Researcher: The target is an AAA family ATPase from Bacillales, possibly a single domain of it. Its site is mostly helical, with aromatic side chains set among charged ones.

The target sequence is: MHDIKKSVAVYLISGPLGVGKSTVSKTLANAMNQCAWIEGDLLLHIYRGETEPPWEERLRLAWLNISAVTRNLLRNGLDVVIDFVVEDELQWFYDQLSDLDATLHYVVLHAEPDTLTDRLNQRGDVQYIHRSLFLRNKLMASPTNERFLLDADRKRPEELAEEIVKDARFRIQGCSFP

The starting minibinder, of 77 residues, is: GFDLNYRFKTKDEKFDFIFEQFFEAVREYLPGLSEDQAERLFDDFVLRYFKKVKTVKEVLDAIDAYLAAQLAWLASQ

Predicted starting complex, target first:
Amino acid sequence: MHDIKKSVAVYLISGPLGVGKSTVSKTLANAMNQCAWIEGDLLLHIYRGETEPPWEERLRLAWLNISAVTRNLLRNGLDVVIDFVVEDELQWFYDQLSDLDATLHYVVLHAEPDTLTDRLNQRGDVQYIHRSLFLRNKLMASPTNERFLLDADRKRPEELAEEIVKDARFRIQGCSFP
Amino acid sequence: GFDLNYRFKTKDEKFDFIFEQFFEAVREYLPGLSEDQAERLFDDFVLRYFKKVKTVKEVLDAIDAYLAAQLAWLASQ
Repeated sequence: MHDIKKSVAVYLISGPLGVGKSTVSKTLANAMNQCAWIEGDLLLHIYRGETEPPWEERLRLAWLNISAVTRNLLRNGLDVVIDFVVEDELQWFYDQLSDLDATLHYVVLHAEPDTLTDRLNQRGDVQYIHRSLFLRNKLMASPTNERFLLDADRKRPEELAEEIVKDARFRIQGCSFP
Repeated sequence: GFDLNYRFKTKDEKFDFIFEQFFEAVREYLPGLSEDQAERLFDDFVLRYFKKVKTVKEVLDAIDAYLAAQLAWLASQ
């Protein structure tokens, strides 16, 4: 396929560990005709050898690589679903897509602290509870995220995916936000 | 101080020790970090080392090596 004839969409799914971010993202991507699913954490963990870039550099490179891969996929007519924690990167990421005929949908999944704690405990992942709750509180406190919050406590992944597609509040319409 | 050969009995016990020691060491190695930056380093450390370290010595050595590498990288920028 040499020509791109349709408008394409990017779904950026954020949220703390244990909230179901990757399950919702996979469910959403599987429901689409032609879609790529990018697990952002994979791009943090591609480094091998005796030395590797430190965390901040790996995070910076992960965003650069996610952006580059997303752009290539969109130019080839695929929708893209990305699951990755978004802290301060939303405006930058939006800007990277501004020259493309693409819509960006942004979602911040959240759940009650007890829900996150219980899920992580059941997985045997007690070591991740602190980070999960820290991110939950940070993400919910951010004014930028307020419009994009989606409660994941009592909904199945299919219900959440349907809501993400049909609710216009997740679609970013302007070029800047706080 | 610590009994370096002590082996942690539970994940909770090991996590509590790592949490206390890691953030104390961050203040010493990298005093200029924001809370967000320190939390990201902690998350990375836990992801990489939590399952590998079994004793007090292994935890302390891993923390020191990890943070020294972060400091060396920053100095090379």

How is each mutation judged?

Modeller: Each step is compared with the reference, the best design so far. All the structures and binding effects come from computation, not measurement.

Researcher: Take R40Y, in the binder's second helix. The arginine lies against target W55 and forms salt bridges with E56 and E87, near the like-charged K138.

Modeller: Predicted affinity is much lower, and the binder cannot be placed reliably. Tyrosine may be a bulky, uncharged misfit in this charged patch.

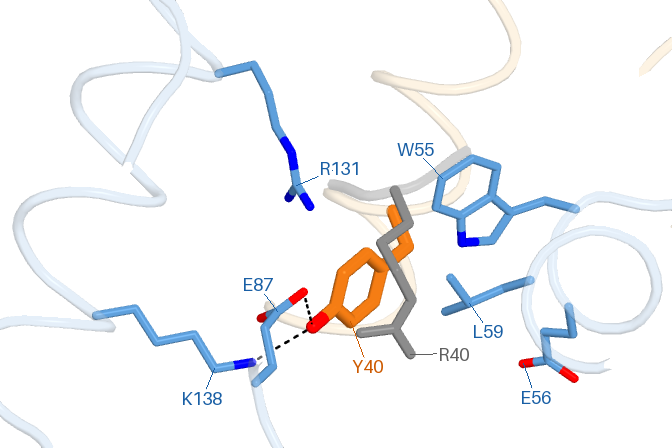
R40Y near target W55, E56, E87 and K138, with the old side chain gray, the new one orange and target residues blue. Only one of the repeated predictions is pictured each time, with dashes for its possible hydrogen bonds; the description keeps to bonds found in a majority of the models.

Researcher: What about F19S, in the first helix, where the phenylalanine rests on target H130?

Modeller: It gives a far poorer predicted binder with no dependable docked position. Serine is probably too small and polar to cover the histidine ring.

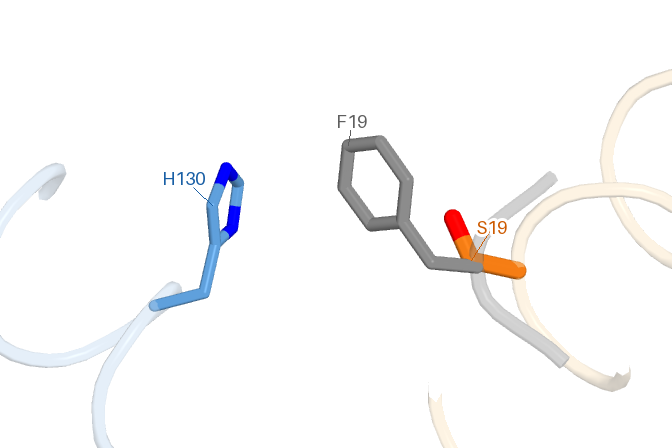
F19S beside target H130.

Researcher: Binder E39 hydrogen-bonds to target H130 and sits against both it and F134. What does E39Q do?

Modeller: Predicted affinity drops sharply, leaving the binding geometry uncertain. Glutamine has nearly the same shape, which suggests that the carboxylate matters.

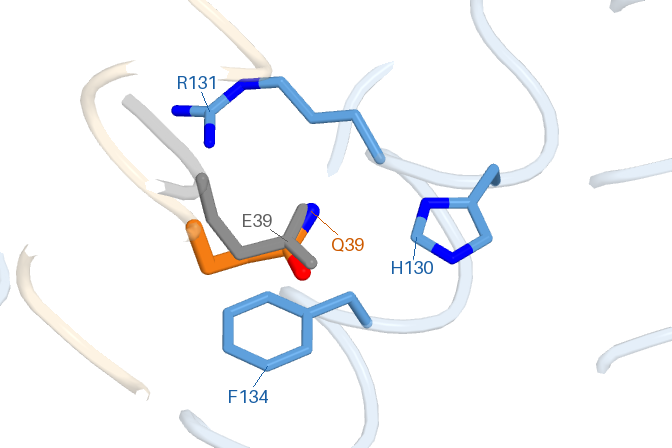
E39Q with target H130, R131 and F134.

Researcher: And F50S? That ring in the second helix contacts target Q127.

Modeller: This is a much poorer predicted binder, without a trustworthy placement. Serine presumably cannot supply the broad surface that meets the glutamine.

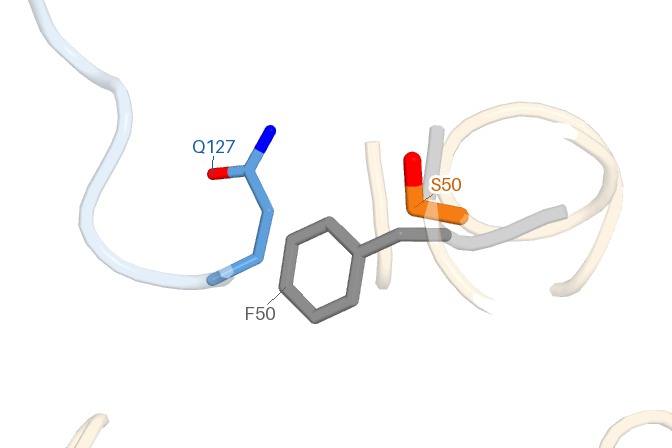
F50S beside target Q127.

Researcher: F19N returns to the phenylalanine on target H130. How does asparagine fare?

Modeller: Predicted affinity is far lower, and the complex is ill defined. With two polar replacements faring alike, the position seems to need a large nonpolar face.

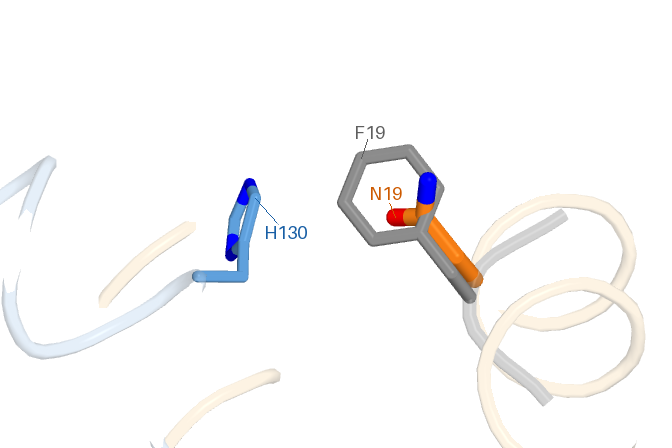
F19N next to target H130.

Researcher: E35M changes a glutamate that leans on target F134, early in the second helix.

Modeller: The result is a far poorer predicted binder with no reliable arrangement. Methionine usually suits an aromatic neighbour, so the contacts do not explain this.

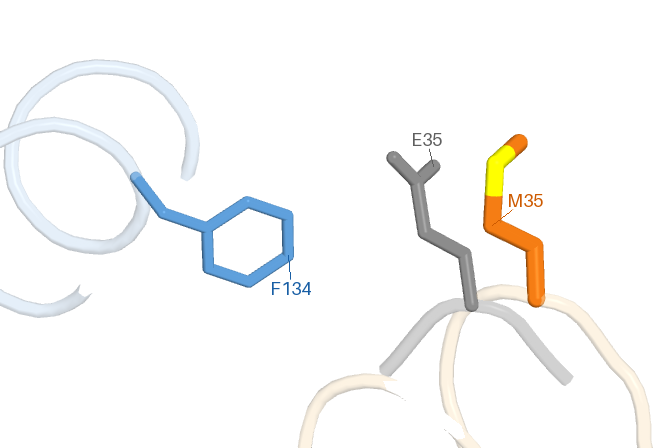
E35M beside target F134.

Researcher: What happens with E39D, at the glutamate that meets target H130 and F134?

Modeller: Predicted affinity is much lower, with the docking unresolved. Aspartate keeps the charge but is shorter. Taken with E39Q, this suggests that both charge and reach are needed.

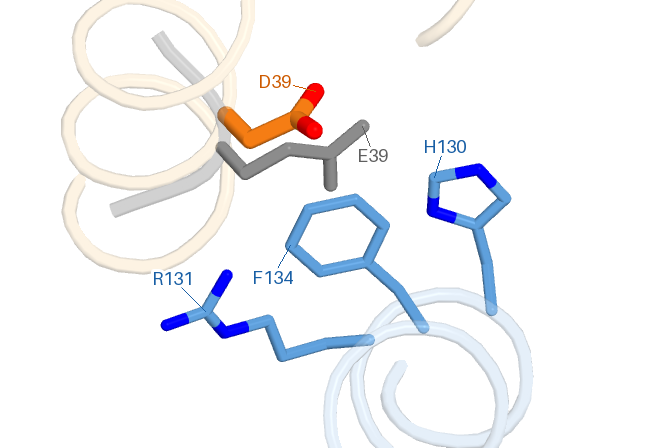
E39D with target H130, R131 and F134.

Researcher: F42Y adds a hydroxyl to another binder ring touching target H130.

Modeller: That makes a far poorer predicted binder, whose position is uncertain. The hydroxyl may crowd the rings around the histidine or be buried without a partner.

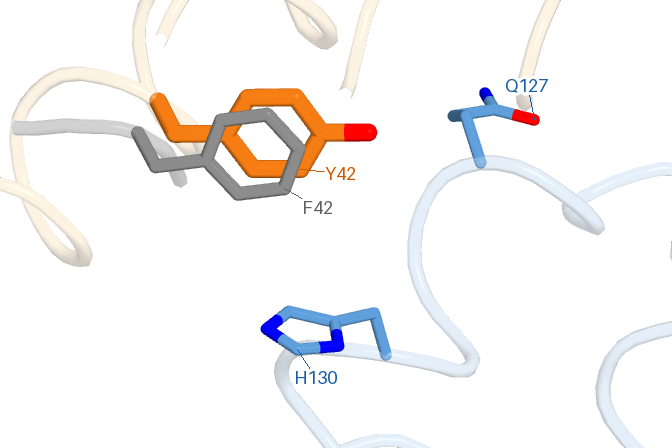
F42Y near target Q127 and H130.

Researcher: How about D12Q? This aspartate in the first helix only grazes target V126.

Modeller: Predicted affinity is higher, and this becomes the reference. Glutamine also just brushes V126, so the contacts offer no clear reason.

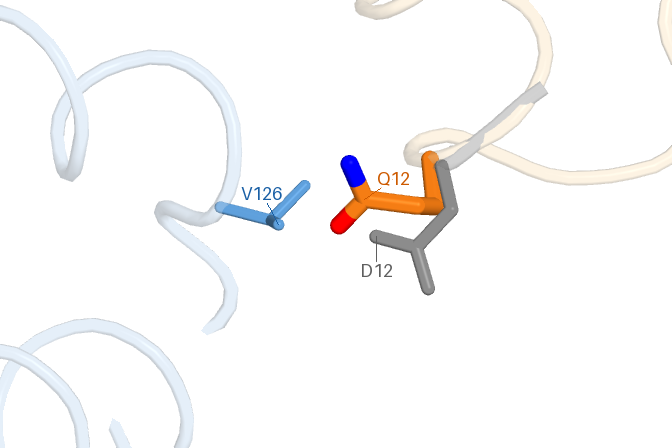
D12Q beside target V126.

Researcher: Then R40P. In this reference, the arginine touches target W55 and pairs with E87, still close to K138.

Modeller: Predicted affinity falls a long way, and no credible placement emerges. Proline removes the charged side chain and probably distorts the helix carrying most of the interface.

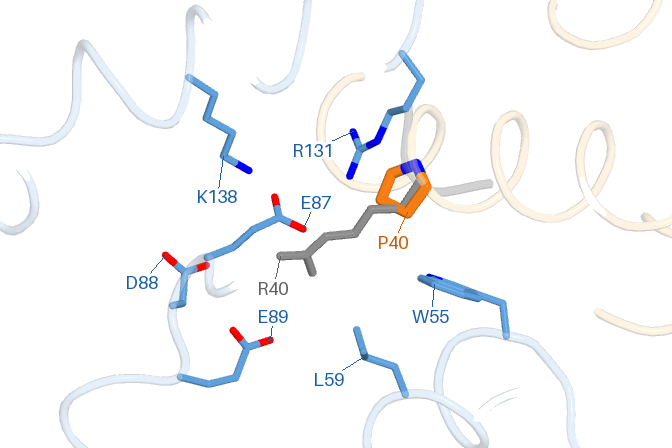
R40P among target W55, E87, R131 and K138.

Researcher: Binder D36 lies against target K138 and forms a salt bridge with it. What does D36M give?

Modeller: A much poorer predicted binder. Methionine touches target F134 and K138, but that nonpolar contact apparently cannot replace the charge pair.

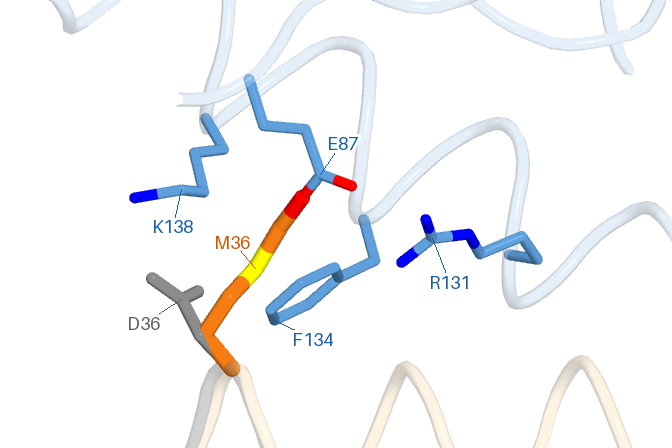
D36M near target F134 and K138.

Researcher: And D36E, at the same aspartate paired with target K138?

Modeller: Predicted affinity is far lower, with no well-defined complex. The charge is retained, so aspartate's shorter length may matter too.

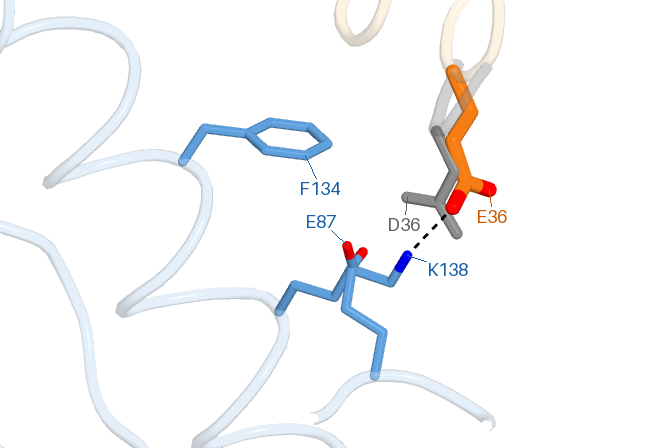
D36E with target E87, F134 and K138.

Researcher: L33Y/R40D changes a loop leucine with no persistent target contact, along with the arginine by target W55, E87 and K138.

Modeller: The pair gives a better predicted binder and joins D12Q in the reference. Binder Y33 hydrogen-bonds to target E56, as does Q70 from the binder's third helix. Binder D40 keeps the contact with target W55 and forms a salt bridge with R131, although it sits near the like-charged E87. The new polar contacts may outweigh that repulsion, but neither mutation can be credited alone.

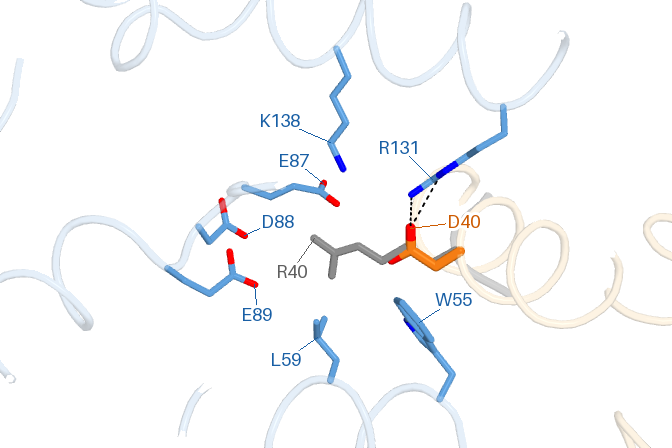
R40D among target W55, E87, R131 and K138.

Researcher: What about D43Y? That aspartate rests against target R131 and makes a salt bridge to it.

Modeller: Predicted affinity is much higher, so the mutation is carried forward. Tyrosine nestles against target L17, W55, Y128 and R131. Binder E35 loses its contact with target F134, while binder D36 and R48 lose close packing but keep their salt bridges to target K138 and E52. The ring probably fills a partly aromatic pocket, and with binder D40 also pairing with R131, the old charge may be dispensable.

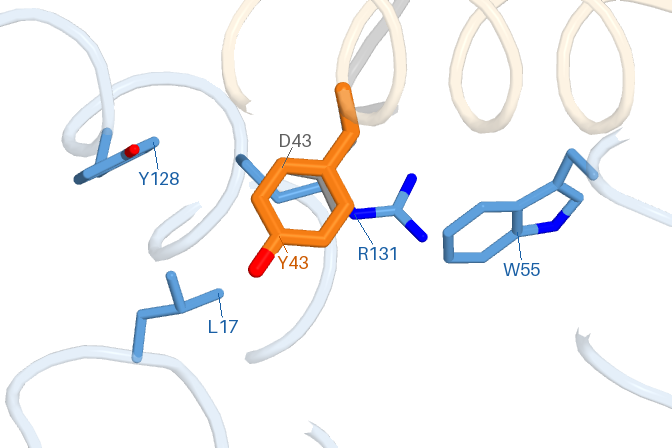
D43Y with target L17, W55, Y128 and R131.

Researcher: D36V/F50I replaces the aspartate paired with target K138 and the phenylalanine on target Q127. How does that compare?

Modeller: It is a far poorer predicted binder. Valine makes no lasting target contact, and isoleucine only skims Q127. Either loss could be responsible, since earlier single mutations at both positions were costly.

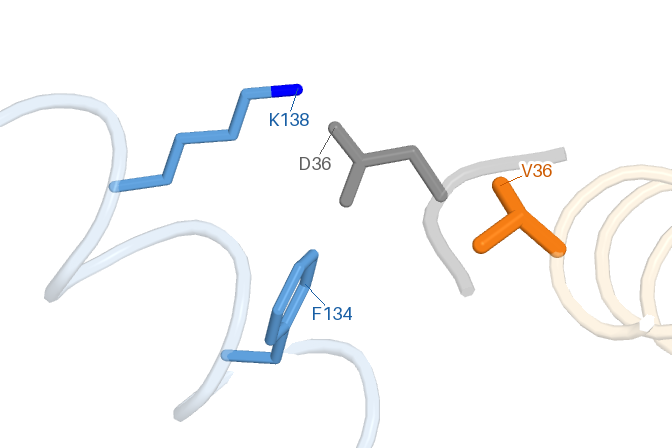
D36V near target F134 and K138.

Researcher: W73F is in the third helix, where the tryptophan lies on target P54.

Modeller: Predicted affinity is essentially unchanged, and the reference keeps tryptophan. Phenylalanine also meets P54, so the smaller ring seems sufficient.

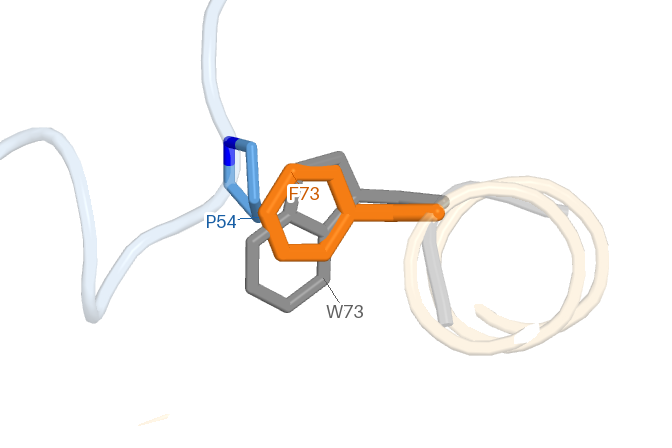
W73F beside target P54.

Researcher: Which design ranks best overall?

Modeller: The one carrying D12Q/L33Y/R40D/D43Y. It is a far better predicted binder than the start, and its interface is modelled with confidence.

Its sequence is: GFDLNYRFKTKQEKFDFIFEQFFEAVREYLPGYSEDQAEDLFYDFVLRYFKKVKTVKEVLDAIDAYLAAQLAWLASQ

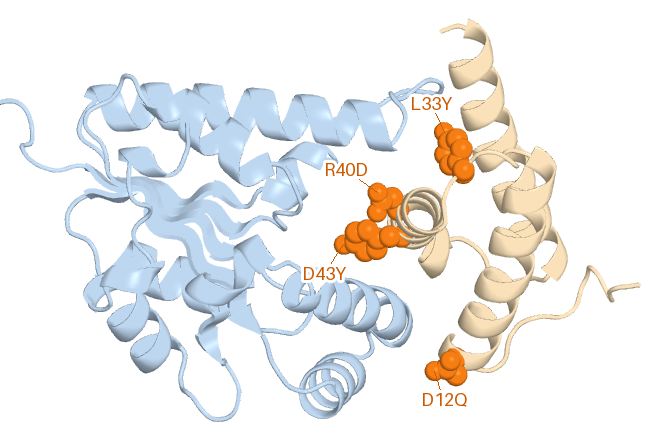
The whole final complex, with the target pale blue, the binder pale orange and side chains that differ from the start as orange spheres.

Researcher: So what does this target want from a binder?

Modeller: The predictions favor aromatic rings supported by precisely placed acids. Binder Y43, the largest gain of any step, sits among target L17, W55, Y128 and R131. Binder F15, F19 and F42 gather around target H130, and binder F50 covers target Q127. At binder position 73, either tryptophan or phenylalanine serves.

Among the acids, they favor glutamate at binder position 39 for target H130, and aspartate at 36 for target K138. Binder Y33 and D40 are favored as a pair, reaching target E56 and R131 respectively. Binder D44 also forms a salt bridge with target R58, though no step tests it. Glutamine ranks above aspartate at binder position 12, and glutamate above methionine at 35, for reasons the contacts leave open.

In the binder, the predictions argue against small polar residues at 19 or 50, a hydroxyl on the ring at 42, and tyrosine or proline at 40. They also disfavor swapping aspartate and glutamate at 36 or 39, where length appears to matter as well as charge.